# Mutating a nanobody against a FeoA-like domain

The starting design was a 123-residue nanobody (VHH) for which no position on the target could be predicted with confidence. The target was a ferrous iron transporter FeoA-like domain-containing protein from Fusobacteriota, possibly a single domain of it.

Target: MACPITFAESNKTLKIVKILGGDRAKSKLLDRGLRVGEYLSMSKGSCRGNIILKTKTSKYAVGFGLASKIIVDEV

Starting design: QVQLVESGGGLVQAGGSLRLSCAASGASSNFYYMTWFRQAPGKEREFVAAVRWSDGITTYLPSVKGRFTISRDNAKNTVYLQMSSLKPEDTAVYYCGGRQYSSSPGSPGKFYWGQGTQVTVSS

Predicted complex (target, then binder):
């Protein structure tokens, strides 16, 4: 069942099911290929305040504010 | 097994307040996080709020932040949703959910749902 990605366990397969917030947040995530239906995993960043999202092809650092808008299913 | 039972729903006028409760019962109620969702007629189920059990950190749907407060009582295995400044658009069935800790690295813990409690906000 869905939770904010900031609650998800590290290095587990996750699926994006909803992006909260407005079009600006959605556009920023889409520029990185992060859209509803995408699979990814997450790890804590080396610096406080960031998480690392890993897709099949890429890694992205995302701040906690933007990350808290990503709702994922833990598959 | 674990059962989640919501209570505290009802009919309230706009601007009013309600407190929802979600009691967990069963032999293994060790939750990693607990959450509230809601579903209005004809709409998809919507995330409302979550609390991580170990440290109490919370996350809210932006439209309810500042009006709703999720909290926990570890001794009673209960999570609450205090709702204030209620609006007609908050009308929905509210569901409690919880994710148990997993002992297996490749598998998430089991997720349990409650049956839901109706909240109706009239103008």
């Amino acid at each position: 069942m869905a939770c904010p990605i900031t609650f998800a366990e590290s290095n587990k397969t996750l699926k994006i099911v909803k992006i909260l917030g407005g079009d600006r947040a959605k556009s920023k995530l889409l520029d990185r290929g992060l859209r509803v239906g995408e699979y990814l995993s997450m790890s804590k960043g080396s610096c406080r305040g960031n998480i690392i999202l890993k897709t099949k092809t890429s890694k992205y650092a995302v701040g906690f504010g933007l990350a808290s808008k990503i709702i994922v299913d833990e598959v | 097994q674990v059962q989640l039972v919501e209570s505290g729903g009802g009919l309230v006028q706009a601007g009013g307040s309600l407190r929802l409760s979600c009691a967990a019962s069963g032999a293994s109620s060790n939750f990693y996080y607990m959450t509230w969702f809601r579903q209005a007629p004809g709409k998809e189920r919507e995330f409302v709020a979550a609390v991580r059990w170990s440290d109490g950190i919370t996350t809210y749907l932006p439209s309810v932040k500042g009006r709703f407060t999720i909290s926990r009582d570890n001794a009673k295995n209960t999570v609450y949703l205090q709702m204030s400044s209620l609006k007609p658009e908050d009308t929905a069935v509210y569901y409690c959910g919880g994710r148990q800790y997993s002992s297996s690295p490749g598998s998430p813990g089991k997720f349990y749902w409650g049956q839901g409690t109706q909240v109706t906000v009239s103008s």

All structures and effects described here were computed, and none was measured experimentally. Each mutant was compared with the reference, the best design up to that point. Nanobody residues are numbered sequentially, not by an antibody scheme.

## 1. Y32T and Y33W

With Y32T and Y33W in CDR1, the binder was predicted to bind less avidly. One aromatic ring was removed and its neighbour enlarged, but neither mutant nor reference had a reliable pose, so contacts could not explain the loss. The starting design remained the reference.

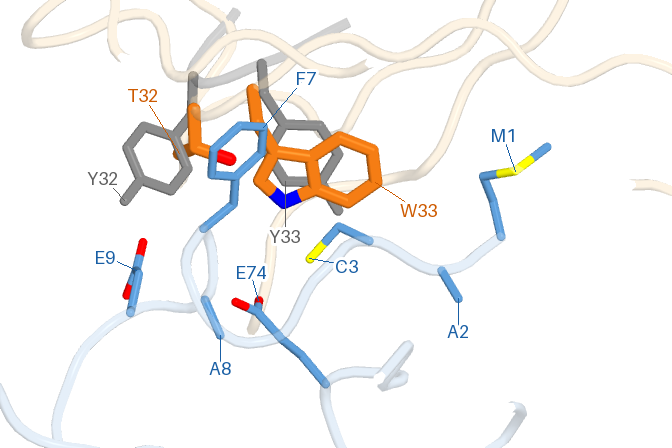
Y32T and Y33W near target Phe7, Ala8 and Glu9, with old side chains gray, new ones orange and target residues blue. Only one of the repeated predictions is pictured each time, with dashes for its possible hydrogen bonds; the text goes by what most predictions agree on, which may be fewer bonds.

## 2. P108R

Should P108R be adopted in CDR3, the models indicated, the target would be held more tightly. A defined pose emerged, in which Arg108 formed a salt bridge with target Glu74, packed against that residue and Lys12, and hydrogen-bonded to the target backbone at Thr13 and Val75. A long, positive side chain plausibly supplied an anchor that proline could not. This mutant became the reference.

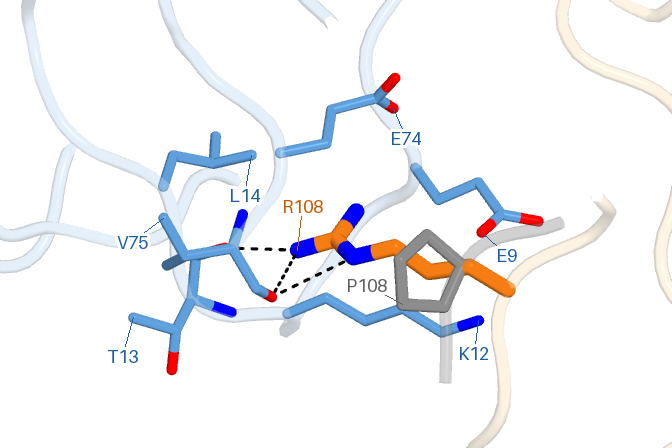
P108R beside target Lys12, Thr13, Glu74 and Val75.

## 3. G106L

The G106L change in CDR3 was computed to be neutral for binding. Leucine, like glycine, only grazed target Lys12, so its hydrophobic bulk apparently found little to cover. The binder's Pro105 gained a backbone hydrogen bond to that lysine, but the mutation was not kept.

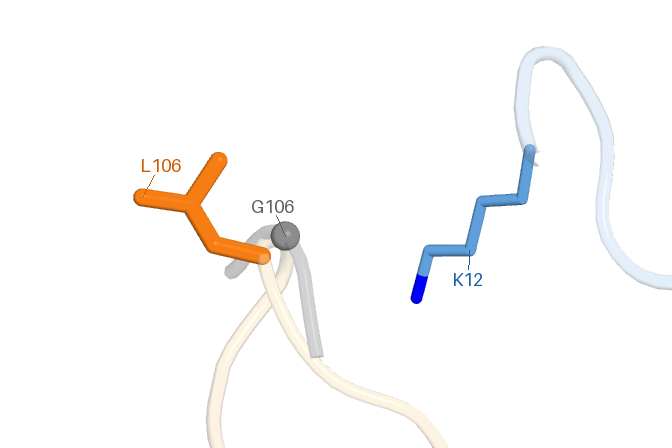
G106L beside target Lys12.

## 4. Y33F, R99K, G106A and F111H

Incorporating Y33F in CDR1 with R99K, G106A and F111H in CDR3 was predicted to boost affinity. Phe33 gave up the tyrosine's hydrogen bond and packing with target Glu74, but stayed against Cys3 and Phe7 and added Met1, a nonpolar setting suited to a plain ring. Arg99 had formed a salt bridge with target Glu74, whereas Lys99 bridged both Glu9 and Glu74 and packed on Met1. Ala106 still only brushed target Lys12, and His111 kept the contact with Met1.

Elsewhere, the binder's Tyr32 and Ser102 gained hydrogen bonds to target Ala8 and Glu9, respectively, while Arg108 let go of target Lys12 and Thr13, and Ala50 left target Pro4. No single mutation could be credited, and all four entered the reference.

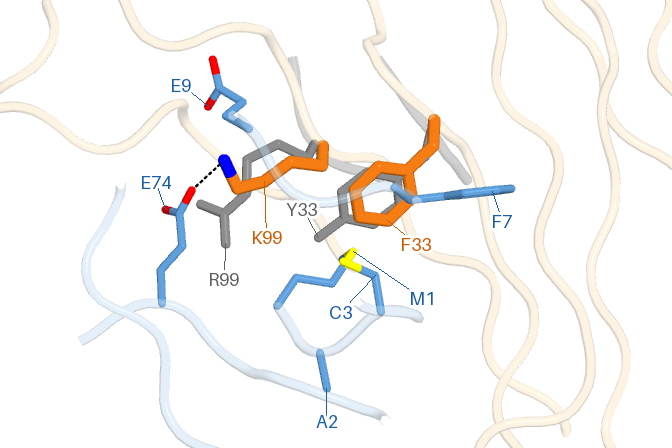
Y33F and R99K among target Met1, Cys3, Phe7, Glu9 and Glu74.

## 5. Y101F and Y112N

What was modelled here was Y101F with Y112N, both in CDR3, and the pair appeared to impair binding. Phe101 lost the tyrosine's marginal contact with target Glu9, while Asn112 remained at the fringe of target Met1. The binder's Phe37 gained packing on that methionine, but Tyr32 and Ser102 lost their new hydrogen bonds, suggesting an indirect disturbance of the loops. The pair was discarded.

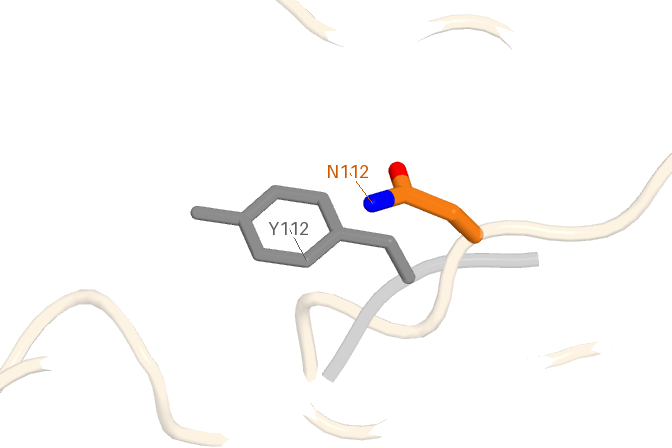
Y112N, with no target residue close enough to be drawn.

## 6. P105Q

P105Q in CDR3 probably made no difference to binding, according to the models. Glutamine kept the proline's backbone hydrogen bond to target Lys12 and added a bond to the backbone of Asn11. The new bond may merely have replaced one to water, and Pro105 was retained.

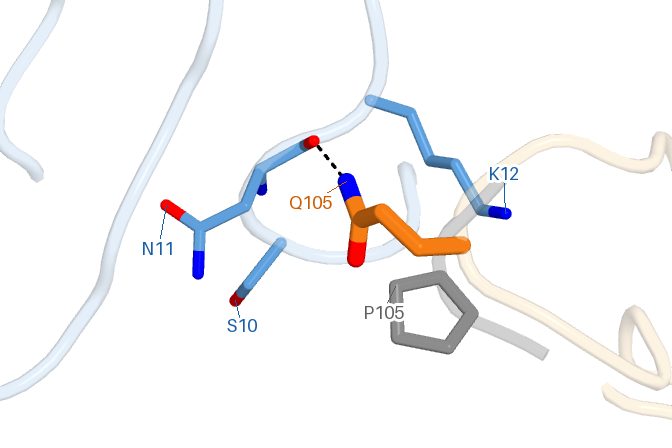
P105Q beside target Ser10, Asn11 and Lys12.

## 7. Y101D and R108T

With Y101D and R108T in CDR3, the binder was expected to bind less avidly. Arg108 had packed on target Glu74 and Tyr101 had skimmed Glu9, but neither replacement made a lasting contact. The binder's Tyr32 and Ser102 again lost hydrogen bonds, although His111 gained one to target Met1. Removing a positive charge and adding a negative one probably suited this acidic patch poorly, and the reference stood.

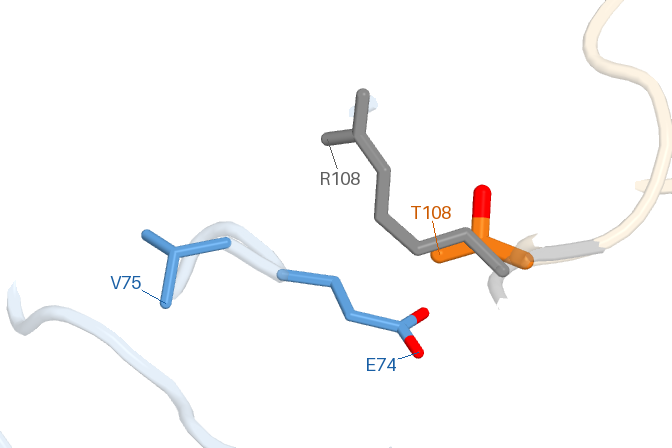
R108T beside target Glu74 and Val75.

## 8. A106Y

Should A106Y be adopted in CDR3, the target was predicted to be held equally tightly. Even tyrosine did no more than brush target Lys12, as glycine, leucine and alanine had done, so size seemed unimportant here. Ala106 stayed.

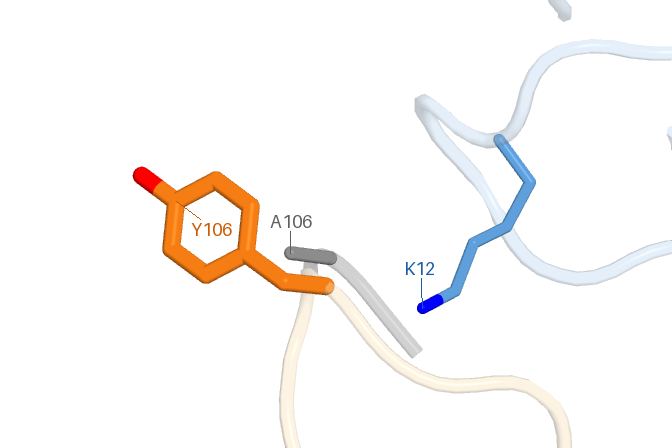
A106Y beside target Lys12.

## 9. R52M

The R52M change in CDR2 was modelled as neutral for binding. Methionine lost the arginine's hydrogen bond to the backbone of target Thr6 but preserved the packing on Phe7, suggesting that the bond was dispensable. The reference was unchanged.

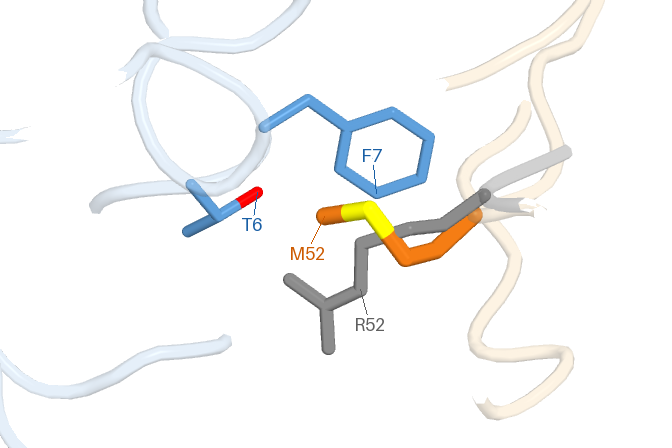
R52M beside target Thr6 and Phe7.

## 10. T35Q and R52M

Incorporating T35Q in CDR1 together with R52M was computed to raise affinity. Thr35 had scarcely reached target Met1, whereas the longer glutamine hydrogen-bonded to the backbone of Ala2. Met52 behaved as before, and the binder's Ser102 lost a hydrogen bond to target Lys12. Because R52M alone had been neutral, Gln35 was the likely source of the gain. Both were carried forward.

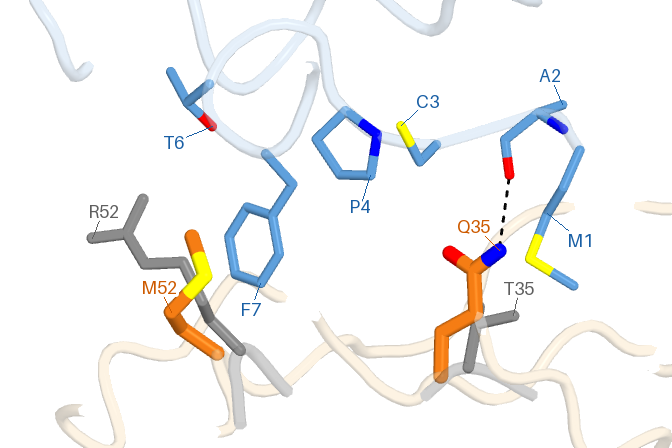
T35Q and R52M near target Met1, Ala2, Thr6 and Phe7.

## 11. A50M and G109K

This model combined A50M in CDR2 with G109K in CDR3, and binding appeared severely impaired. Ala50 had packed on target Phe7 and Gly109 had lain at the edge of Glu9, but the mutant could no longer be placed reliably. Crowding at either small residue was a possible cause, though no contacts were available to confirm it. Both mutations were dropped.

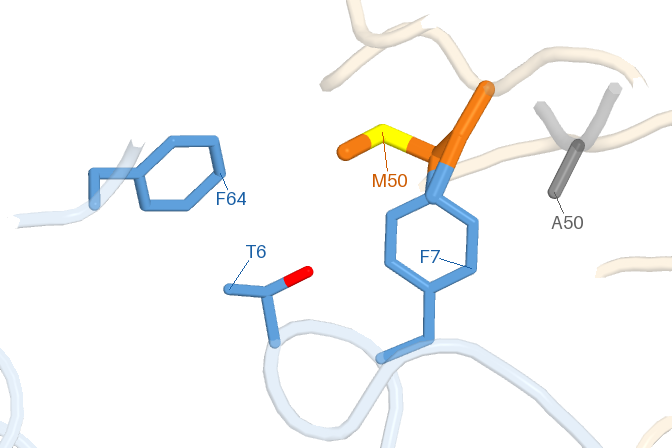
A50M near target Thr6, Phe7 and Phe64.

## 12. Y32R and Q100E

Y32R in CDR1 with Q100E in CDR3 probably improved binding, by the models' account. Arg32 traded the tyrosine's packing on target Ala8 for a hydrogen bond to the Phe7 backbone, while keeping the bond to Ala8 and the packing on Glu9. Arginine is well suited to donating such bonds beside an acidic residue. Glu100, like the glutamine, made no stable contact, and the binder's Ser102 recovered its bond to target Lys12. The contacts pointed to Arg32, but the mutations were not tested separately, and both joined the reference.

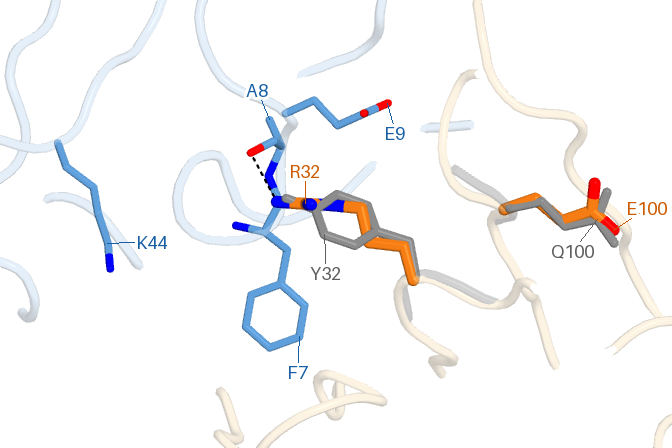
Y32R and Q100E with target Phe7, Ala8, Glu9 and Lys44.

## 13. I57G

With I57G in CDR2, the binder was predicted to bind much as before. Ile57 had only skirted target Phe7 and Phe64, and glycine remained faintly in touch with Phe7, so the side chain apparently contributed little. The mutation was not adopted.

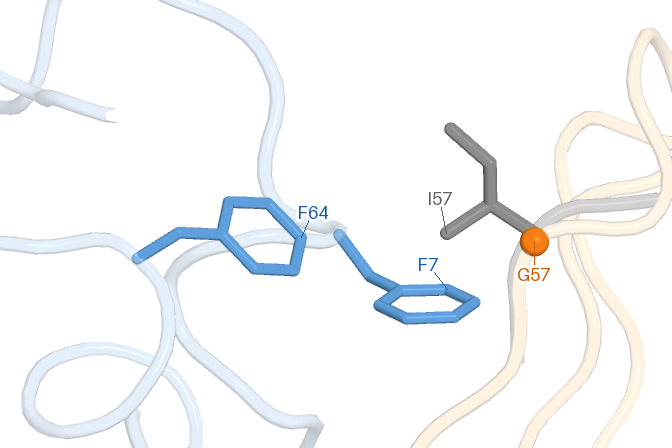
I57G near target Phe7 and Phe64.

## 14. K99R, S107G, R108P and H111F

Should K99R, S107G, R108P and H111F be adopted in CDR3, the target was expected to be held far more weakly. Arg99 kept the salt bridge with target Glu74 and added a bond to the Met1 backbone, and Phe111 still packed on that methionine. However, Gly107 lost the serine's backbone hydrogen bond to target Lys12, and Pro108 packed on Glu74 but no longer on Val75.

The binder's Arg32 gained salt bridges with both target glutamates yet lost its bond to Ala8, while Phe33 came away from target Met1. Reversing the earlier P108R gain was a plausible but unproven contributor, and the mutant was set aside.

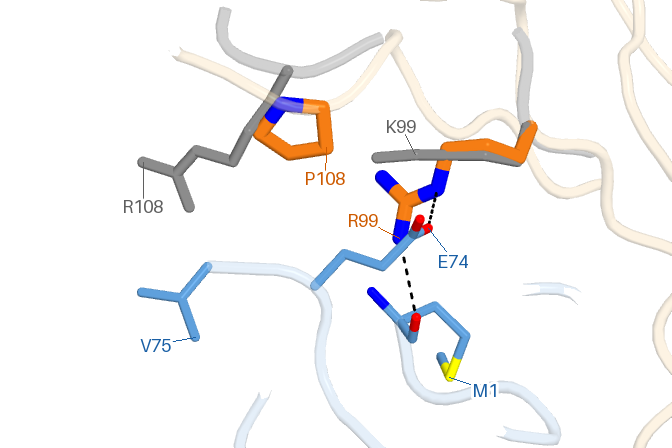
K99R and R108P with target Met1, Glu74 and Val75.

## 15. Y101R

The Y101R change in CDR3 was predicted to be neutral for binding. Despite its complementary charge, arginine stayed as marginal to target Glu9 as tyrosine had been and formed no salt bridge. Tyr101 was kept, although it did not appear essential.

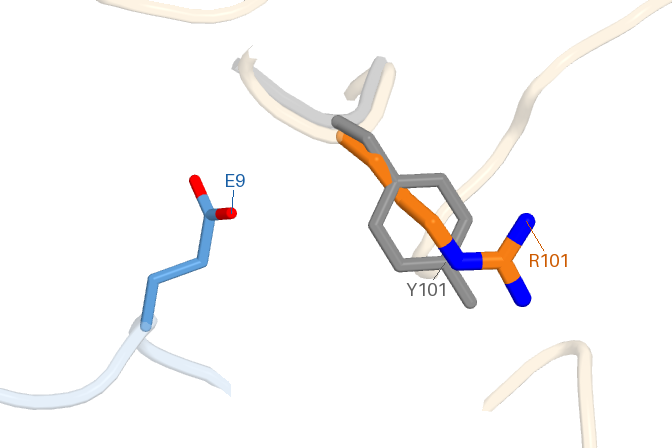
Y101R beside target Glu9.

## 16. Q35V, A50Y, I57F and R108K

Incorporating Q35V in CDR1, A50Y and I57F in CDR2, and R108K in CDR3 was computed to reduce affinity sharply. No dependable pose remained, so the cause could not be located. Valine lacked the amide with which Gln35 had bonded to target Ala2, while tyrosine and phenylalanine added bulk near target Phe7. Lysine kept the charge of Arg108, but not the flat guanidinium group, beside target Glu74 and Val75. None was retained.

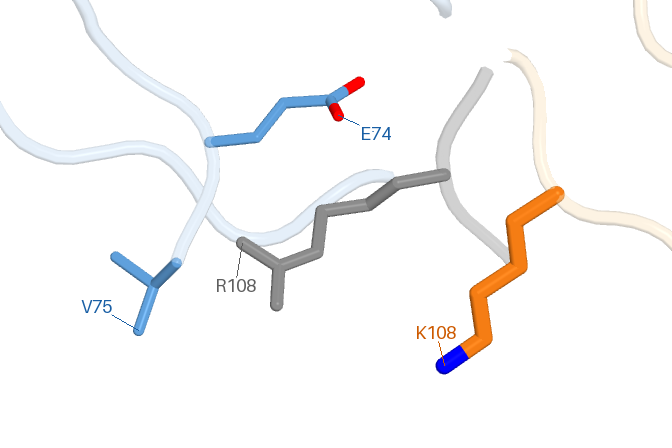
R108K beside target Glu74 and Val75, with the mutant laid onto the reference's pose.

## The final design and the target's preferences

The best design was mutant 12, carrying Y32R, Y33F, T35Q, R52M, R99K, Q100E, G106A, P108R and F111H. It had a confidently modelled interface and was predicted to bind far better than the starting design.

Final design: QVQLVESGGGLVQAGGSLRLSCAASGASSNFRFMQWFRQAPGKEREFVAAVMWSDGITTYLPSVKGRFTISRDNAKNTVYLQMSSLKPEDTAVYYCGGKEYSSSPASRGKHYWGQGTQVTVSS

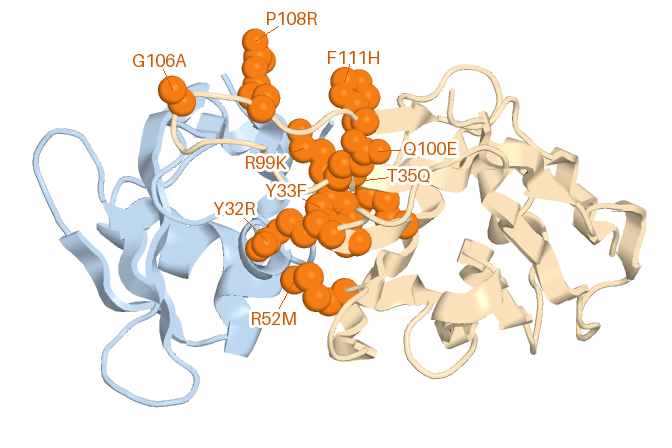
The final complex, with the target pale blue, the binder pale orange and the side chains that differ from the start as orange spheres.

The predictions favored nonpolar or aromatic cover for the target's N-terminal region. Binder Phe33, Ala50 and Met52 surrounded target Phe7, while binder Phe33, His111 and Trp113 covered target Met1. Binder Phe37, Phe47, Thr59, Leu61 and Pro62, which were never varied, extended the packing over target Ala2, Pro4, Leu20 and Ile71.

Around target Glu9 and Glu74, the models favored long, positive side chains: Arg32, Lys99 and, best supported, Arg108. They also favored hydrogen bonds to the target backbone, from Gln35 to Ala2 and from Arg32 to Phe7 and Ala8. Binder Ser102, Ser104, Pro105 and Ser107 held target Lys12, largely through their backbones.

Binder positions 57, 101, 105 and 106 tolerated the single mutations tried, without predicted benefit. The predictions argued against enlarging Ala50, replacing Arg108 or placing an acid at position 101, although each of these cautions rested on mutants with several changes at once.